Interviewer: How does a nanobody grip a patch of strands and loops where acidic, basic and greasy side chains lie close together? The target is a bacterial DUF1508 domain-containing protein.

Target sequence: MAGKFEIYKDKAGEFRFRLKASNGQSILASEGYKAKSGCTNGIASVRKNAPDDARYERKTTESGKFRFNLKSGNHQIIGTSESYESESARDNGIESVKKNAPDALINDTTD

Starting nanobody: QVQLQESGGGLVQPGGSLRLSCAASGFTLDDYLMNWVRQAPGEGREWVSSIEARSGETYYDDSVKGRFTIARDNVKNTLYLLMDSLKSDDTAVYYCTTQIEYLEEFRIYRVWGQGTQVTVSS

Folding the sequences together gives this model.
């Protein structure tokens, strides 16, 4: 099993998903959606776009850490990464998304 | 407080023109990808156009290419959609929207305006 998508409700009551690697680490997190169908559509978009390196936007935070966003064909951020301590670690995170996302199963914790 | 407020919608005849405005407050719109999205009655939301943060690179759905122009005024912190050669198929509520990143918090949020109605009828 490469990893899993997890659907959950945030404190504001909106639906979000995250992609978790097999070790339980969250490697990608979505925006909040008003309806669960937003998560389902967002997960489909992540699966479709994750293999394409051109869809990744590499960023540096103000504190000097490294991050990335995965973008759709219409340039929307469909997932954002955690912060990494080095460019190398961030690039490994991108490779982890590429490997895990296409086949990851969905764990819907919102029942 | 982050807010988006659209204006400039109205009733026009086919072939007519409108300029929509989207005033942004609580953030600098030049720092974010800004988007127009529309929703016709009984339909889902359809992406229309975007303008890239900083660079200003523009993107359009095929259905509006050559007729619509997205633009921004960084002094007024305002996004525009210039709509020419309007068709009945363009009838919709138009929304501006963006994603705000809180990079230190591992979170993104989507912000929507209230929408402005565009009606194209003969």
């Amino acid at each position: 099993m490469a990893g899993k998508f997890e659907i959950y409700k945030d404190k504001a009551g909106e639906f979000r998903f995250r992609l978790k690697a097999s070790n339980g680490q969250s490697i990608l997190a979505s925006e909040g959606y008003k309806a669960k169908s937003g998560c389902t559509n967002g997960i489909a978009s992540v699966r479709k776009n994750a293999p394409d390196d051109a869809r990744y936007e590499r960023k540096t935070t103000e504190s000097g850490k490294f991050r990335f966003n995965l973008k759709s064909g219409n340039h929307q951020i469909i997932g954002t990464s955690e912060s990494y301590e080095s460019e190398s670690a961030r690039d490994n995170g991108i490779e982890s998304v590429k490997k895990n996302a296409p086949d990851a199963l969905i764990n819907d914790t919102t029942d | 407080q982050v807010q988006l407020q659209e204006s400039g919608g109205g009733l026009v005849q086919p072939g007519g023109s409108l300029r929509l405005s989207c005033a942004a407050s609580g953030f600098t719109l030049d720092d974010y990808l800004m988007n127009w999205v529309r929703q016709a009655p009984g339909e889902g939301r359809e992406w229309v156009s975007s303008i890239e943060a900083r660079s200003g690179e523009t993107y359009y759905d095929d259905s509006v290419k050559g007729r619509f122009t997205i633009a921004r005024d960084n002094v007024k912190n305002t996004l525009y959609l210039l709509m020419d050669s309007l068709k009945s198929d363009d009838t919709a509520v138009y929304y501006c929207t963006t994603q705000i990143e809180y990079l230190e918090e591992f979170r993104i949020y989507r912000v929507w305006g209230q929408g402005t109605q565009v009606t194209v009828s003969s």

Designer: It has to cover the greasy groups while giving buried polar ones a partner. Every structure and outcome here is a computed prediction, unverified by measurement. Numbering is sequential along each chain, and each candidate is compared with the template, the best design so far.

Interviewer: Is R110N, in CDR3, bad news for binding?

Designer: Yes, very bad news in the prediction. R110 forms a salt bridge with target E31 and a hydrogen bond with target Q76. Short, neutral asparagine probably cannot replace them, though this candidate has no reliable bound structure to inspect.

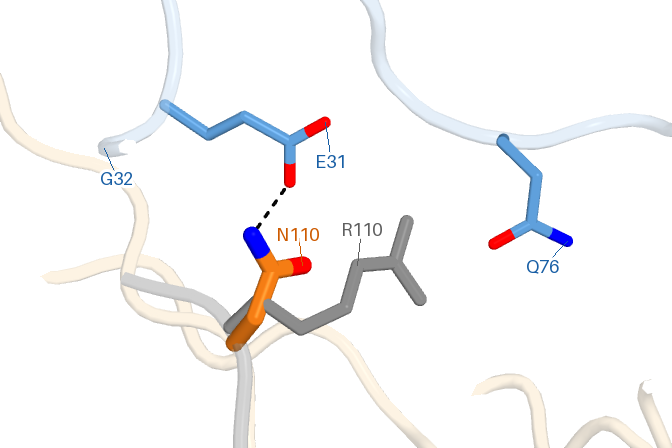
R110N beside target E31 and Q76, with the old side chain gray, the new one orange and target residues blue. Only one of the repeated predictions is pictured each time, with dashes for its possible hydrogen bonds; some don't hold up in repeat predictions, and the text doesn't count them.

Interviewer: Does S55D, in CDR2, make the association less stable?

Designer: No, predicted stability is about the same. Neither serine nor aspartate keeps a lasting contact with the target, and the template retains serine.

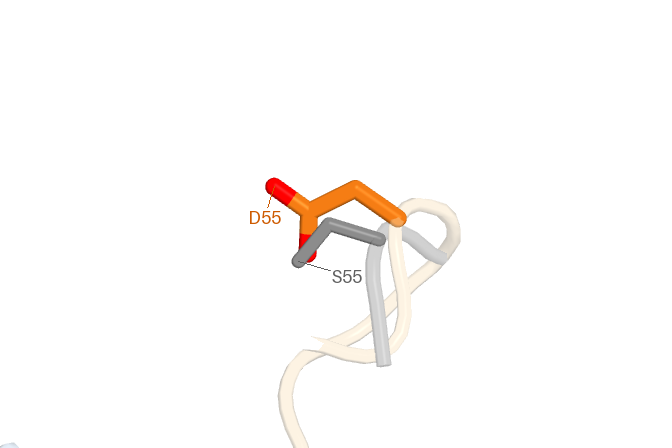
S55D, with no target residue near enough to draw.

Interviewer: What would you expect from N35H/R110Y?

Designer: Much weaker binding, likely. N35, in CDR1, and R110 both hydrogen-bond to target Q76. Rings replace both, removing the charge facing target E31 too. The binder's placement becomes uncertain, and neither swap can be blamed alone.

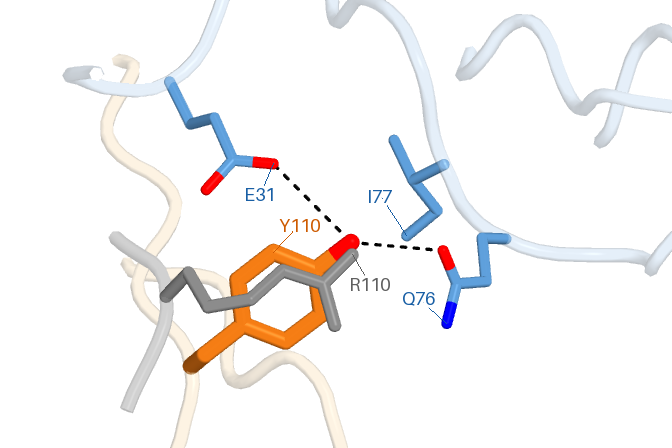
R110Y beside target E31, Q76 and I77.

Interviewer: Is I108H, in CDR3, bad news?

Designer: Yes, predicted binding is weaker. Isoleucine lies against target S30, E31, I77 and T80, while its backbone hydrogen-bonds to target R16. Histidine keeps those packing partners but loses the bond, perhaps because its ring shifts the loop. New hydrogen bonds from binder E104 to the backbone of target E62 and S63 apparently do not compensate.

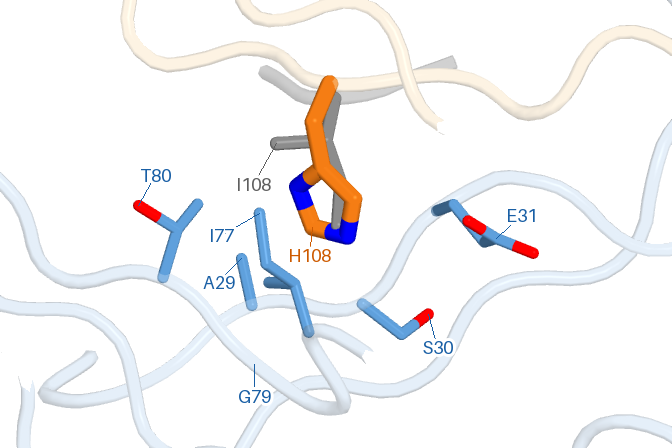
I108H among target S30, E31, I77 and T80.

Interviewer: Does E57R/F106M destabilize the association?

Designer: No, it is predicted to become more stable, and both swaps enter the template. In CDR3, F106 covers target S26, L28, A29 and T80 through E82, whereas flexible methionine rests against target R67 and E82. Binder position 57, in CDR2, has no persistent contact with either charge. These contacts don't explain the gain or show which swap supplies it.

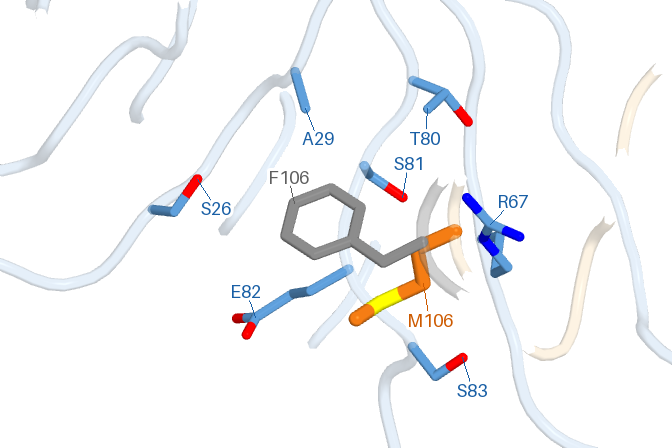
F106M near target S26, A29, R67 and E82.

Interviewer: What should happen with Y59S/R110H?

Designer: Expect far weaker binding. In CDR2, serine removes the ring resting on target H75, while histidine, shorter than arginine and mostly neutral, is unlikely to keep the salt bridge to target E31. Either loss could matter, and no dependable bound arrangement emerges.

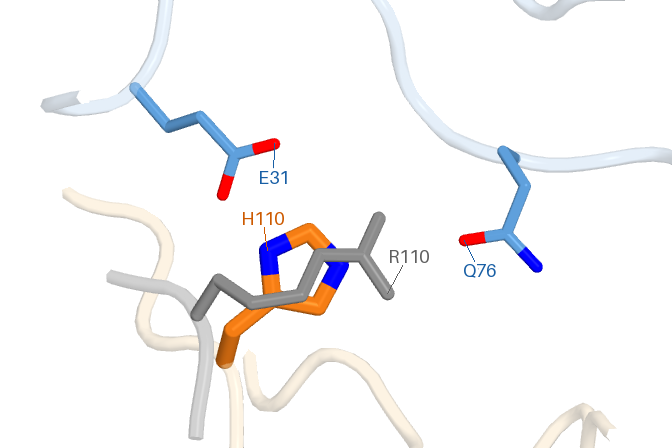
R110H beside target E31 and Q76.

Interviewer: Is N35L bad news for binding?

Designer: Yes, the predicted loss is large. Leucine still touches target Q76 but cannot form asparagine's hydrogen bond. Binder L33 gains contact with target Q76, and binder Y59 a hydrogen bond to target H75, yet depriving the glutamine of a polar partner seems to cost more.

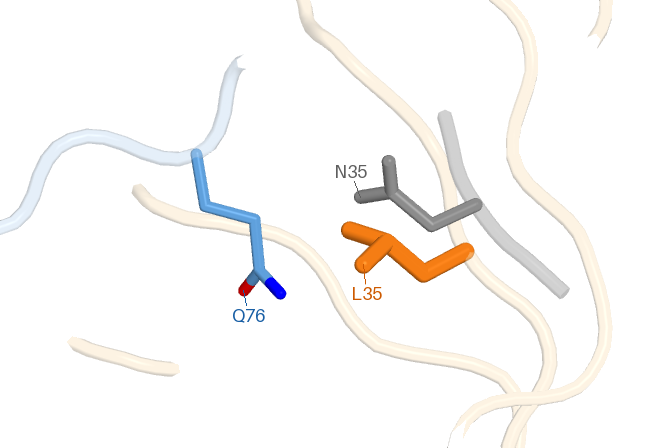
N35L beside target Q76.

Interviewer: Does S50Q/Q99L make the complex less stable?

Designer: Yes, much less, by prediction. S50, in CDR2, only grazes target N74 and Q76. Q99, in CDR3, hydrogen-bonds to target E31 and the backbone of target I77, which leucine's side chain cannot do. Glutamine at 50 might also crowd the interface, but without a trustworthy structure both explanations are tentative.

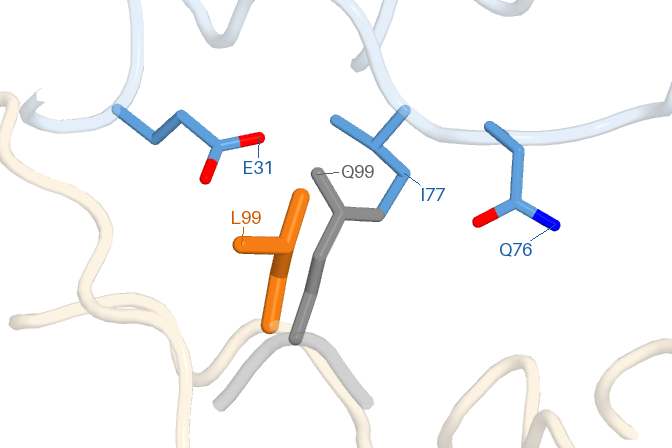
Q99L near target E31, Q76 and I77.

Interviewer: What would you expect from Q99H?

Designer: Much weaker binding, probably. Histidine keeps a hydrogen bond to target E31 but loses the one to the backbone of target I77. Further along CDR3, L103 and M106 lose their contacts with target R67. Polarity alone seems insufficient without glutamine's geometry.

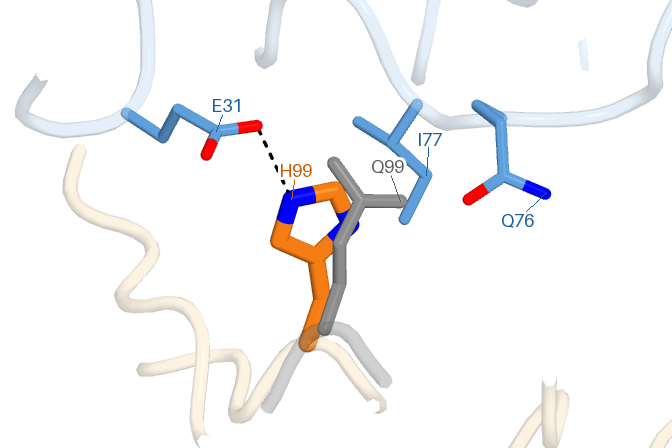
Q99H near target E31, Q76 and I77.

Interviewer: Is L103Y, in CDR3, bad news?

Designer: No, the prediction is good news, and tyrosine joins the template. Leucine's backbone hydrogen bond to target R67 gives way to packing against target T61 and R67. Binder E101 also gains a salt bridge with that arginine and no longer sits near the like charge of target E57, so the benefit may be partly indirect.

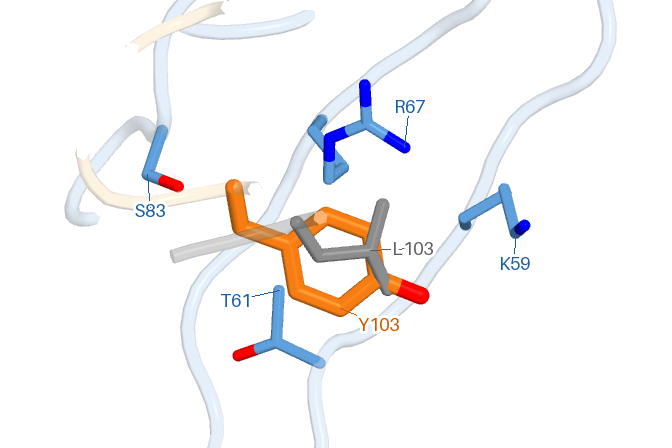
L103Y near target K59, T61 and R67.

Interviewer: Does Q99M/Y103S make the association less stable?

Designer: Yes, modelled stability falls sharply, and the binder cannot be placed with confidence. Methionine lacks the amide that links target E31 and I77, and serine lacks the ring that covers target T61 and R67. Their effects cannot be separated here.

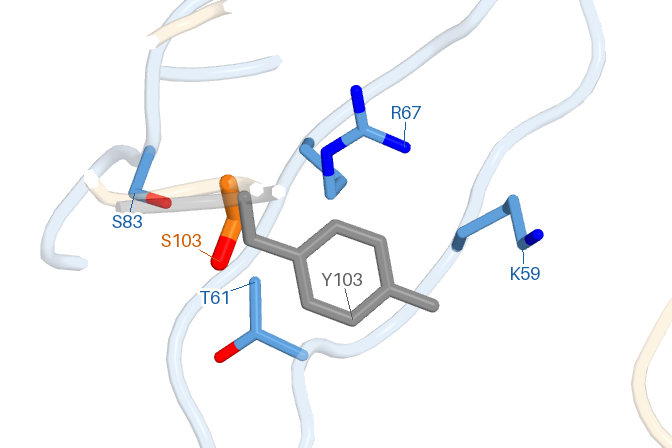
Y103S near target K59, T61 and R67.

Interviewer: What would Y109T, in CDR3, do?

Designer: Expect stronger binding, probably, so the template takes threonine. Both residues merely brush target R16. Elsewhere, binder Y103 gains a hydrogen bond to target K59, while binder R107 loses a salt bridge with target D10. The loop may settle differently, but the contacts give no clear reason.

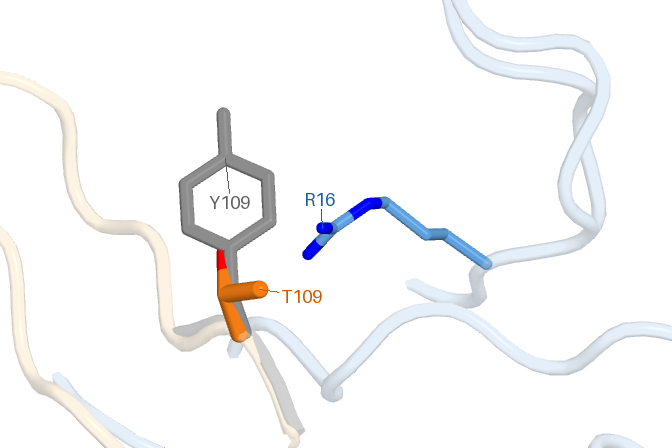
Y109T beside target R16.

Interviewer: Is T109H bad news?

Designer: No, it is predicted to be neither good nor bad. Threonine's faint touch on target R16 disappears, suggesting that it contributes little. The template keeps T109.

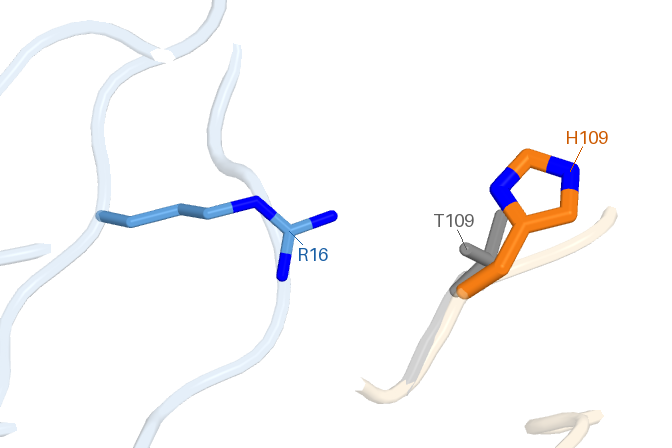
T109H beside target R16.

Interviewer: Does R107Y, in CDR3, destabilize the complex?

Designer: Yes, predicted stability drops. R107 lies against target R16 despite their like charges. Tyrosine keeps that contact and adds a hydrogen bond, but binder I108 loses touch with target S30. Disturbed packing next door may outweigh the new bond.

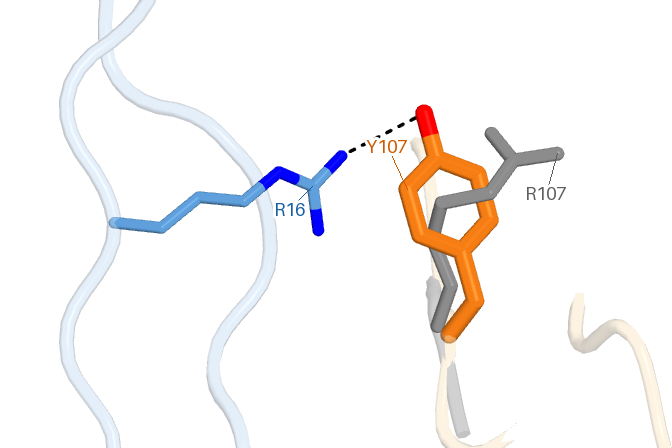
R107Y beside target R16.

Interviewer: What would you expect from Y103P?

Designer: Stronger binding, probably, and proline enters the template. It still rests on target R67 but gives up tyrosine's hydrogen bond to target K59 and contact with target T61. The contacts don't account for the gain. Proline restricts the backbone, so it may hold CDR3 in a suitable shape.

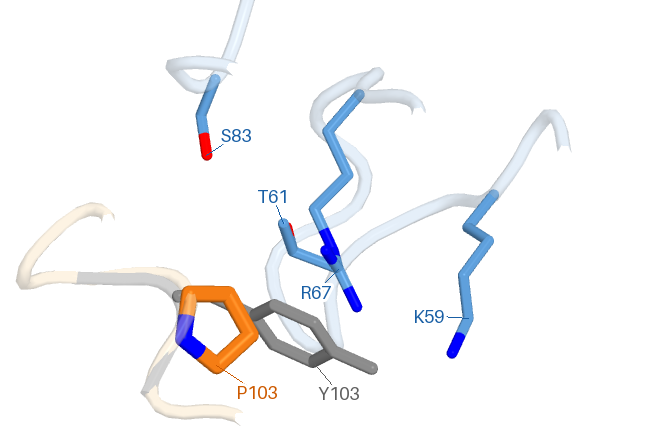
Y103P near target K59, T61 and R67.

Interviewer: Is Q99G bad news for binding?

Designer: Yes, severely so in the prediction. Glycine gives up glutamine's hold on target E31 and I77. Binder I108 also parts from target S30, and binder R110 loses its hydrogen bond to target Q76, suggesting that Q99 helps organize its neighbours.

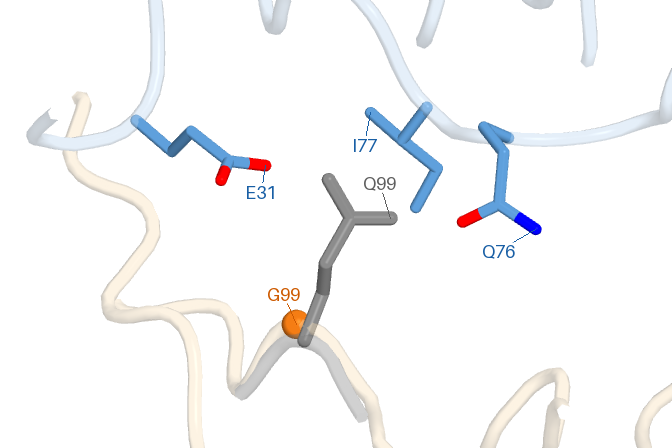
Q99G near target E31, Q76 and I77.

Interviewer: Does R107D make the association less stable?

Designer: Yes, it is predicted to be far less stable. Aspartate replaces the like-charge pairing with a salt bridge to target R16, which sounds favorable, but no longer packs against it. That loss may contribute, although tyrosine keeps the packing and also fares worse. The size of the drop is unexplained.

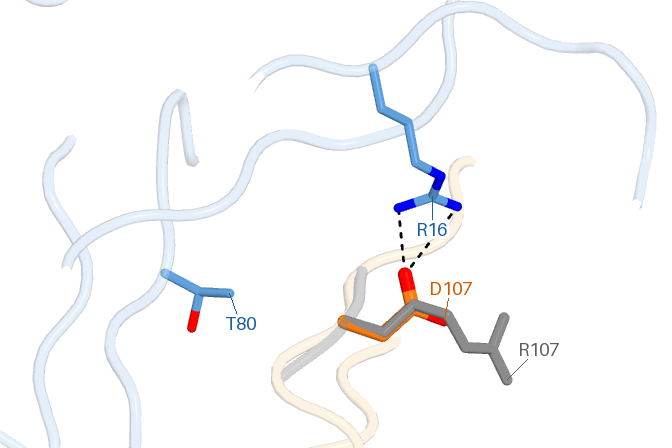
R107D near target R16 and T80.

Interviewer: What should happen with S50Y/R110H?

Designer: Expect much weaker binding. Tyrosine presses against target N74 and H75, while the binder's framework W47 and CDR2 Y59 lose their respective contacts there, as if displaced. Histidine hydrogen-bonds to target E31 but loses the salt bridge and the bond to target Q76. Both swaps may contribute.

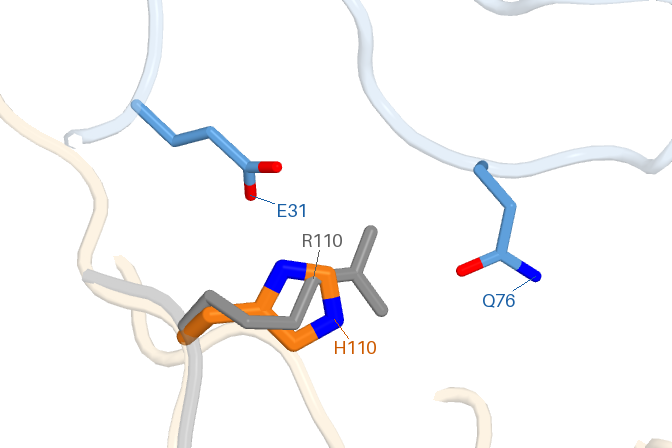
R110H beside target E31 and Q76.

Interviewer: Which candidate ranks highest overall?

Designer: The one carrying E57R/L103P/F106M/Y109T. It is predicted to bind far better than the start, with a confidently modelled interface.

Final sequence: QVQLQESGGGLVQPGGSLRLSCAASGFTLDDYLMNWVRQAPGEGREWVSSIEARSGRTYYDDSVKGRFTIARDNVKNTLYLLMDSLKSDDTAVYYCTTQIEYPEEMRITRVWGQGTQVTVSS

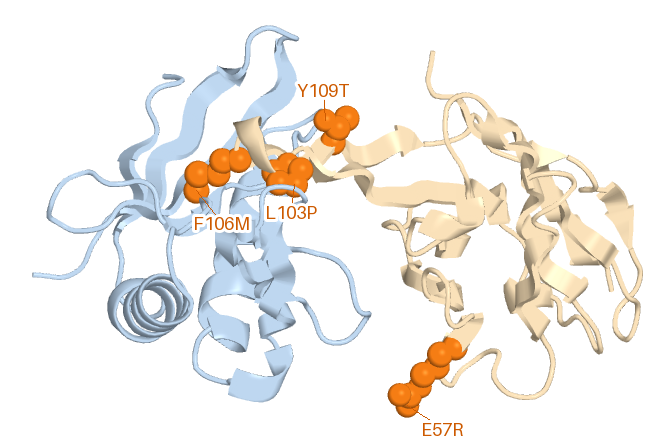
The final complex, with the target pale blue, the binder pale orange and side chains that differ from the start as orange spheres.

Interviewer: What does this target want from a binder?

Designer: The predictions favor a precise polar network around target E31, Q76 and I77. The binder supplies it with amides at N35 and Q99 and a long, positive side chain at R110. Alongside, binder L33 and Y59 cover target H75, and binder W47 meets target N74.

Elsewhere in CDR3, they favor proline at 103 against target R67, arginine at 107 along target R16, and hydrophobic I108 against target I77 and T80. In the final model, binder E101 pairs with target K59 and R67, while binder M106 spreads over target S26 through A29, S81 and E82. That methionine is supported only together with binder R57. Threonine and histidine serve about equally at 109.

The predictions argue against trading the network's hydrogen bonds for greasy or ring-shaped side chains, and against assuming that an added salt bridge helps when the surrounding packing changes too.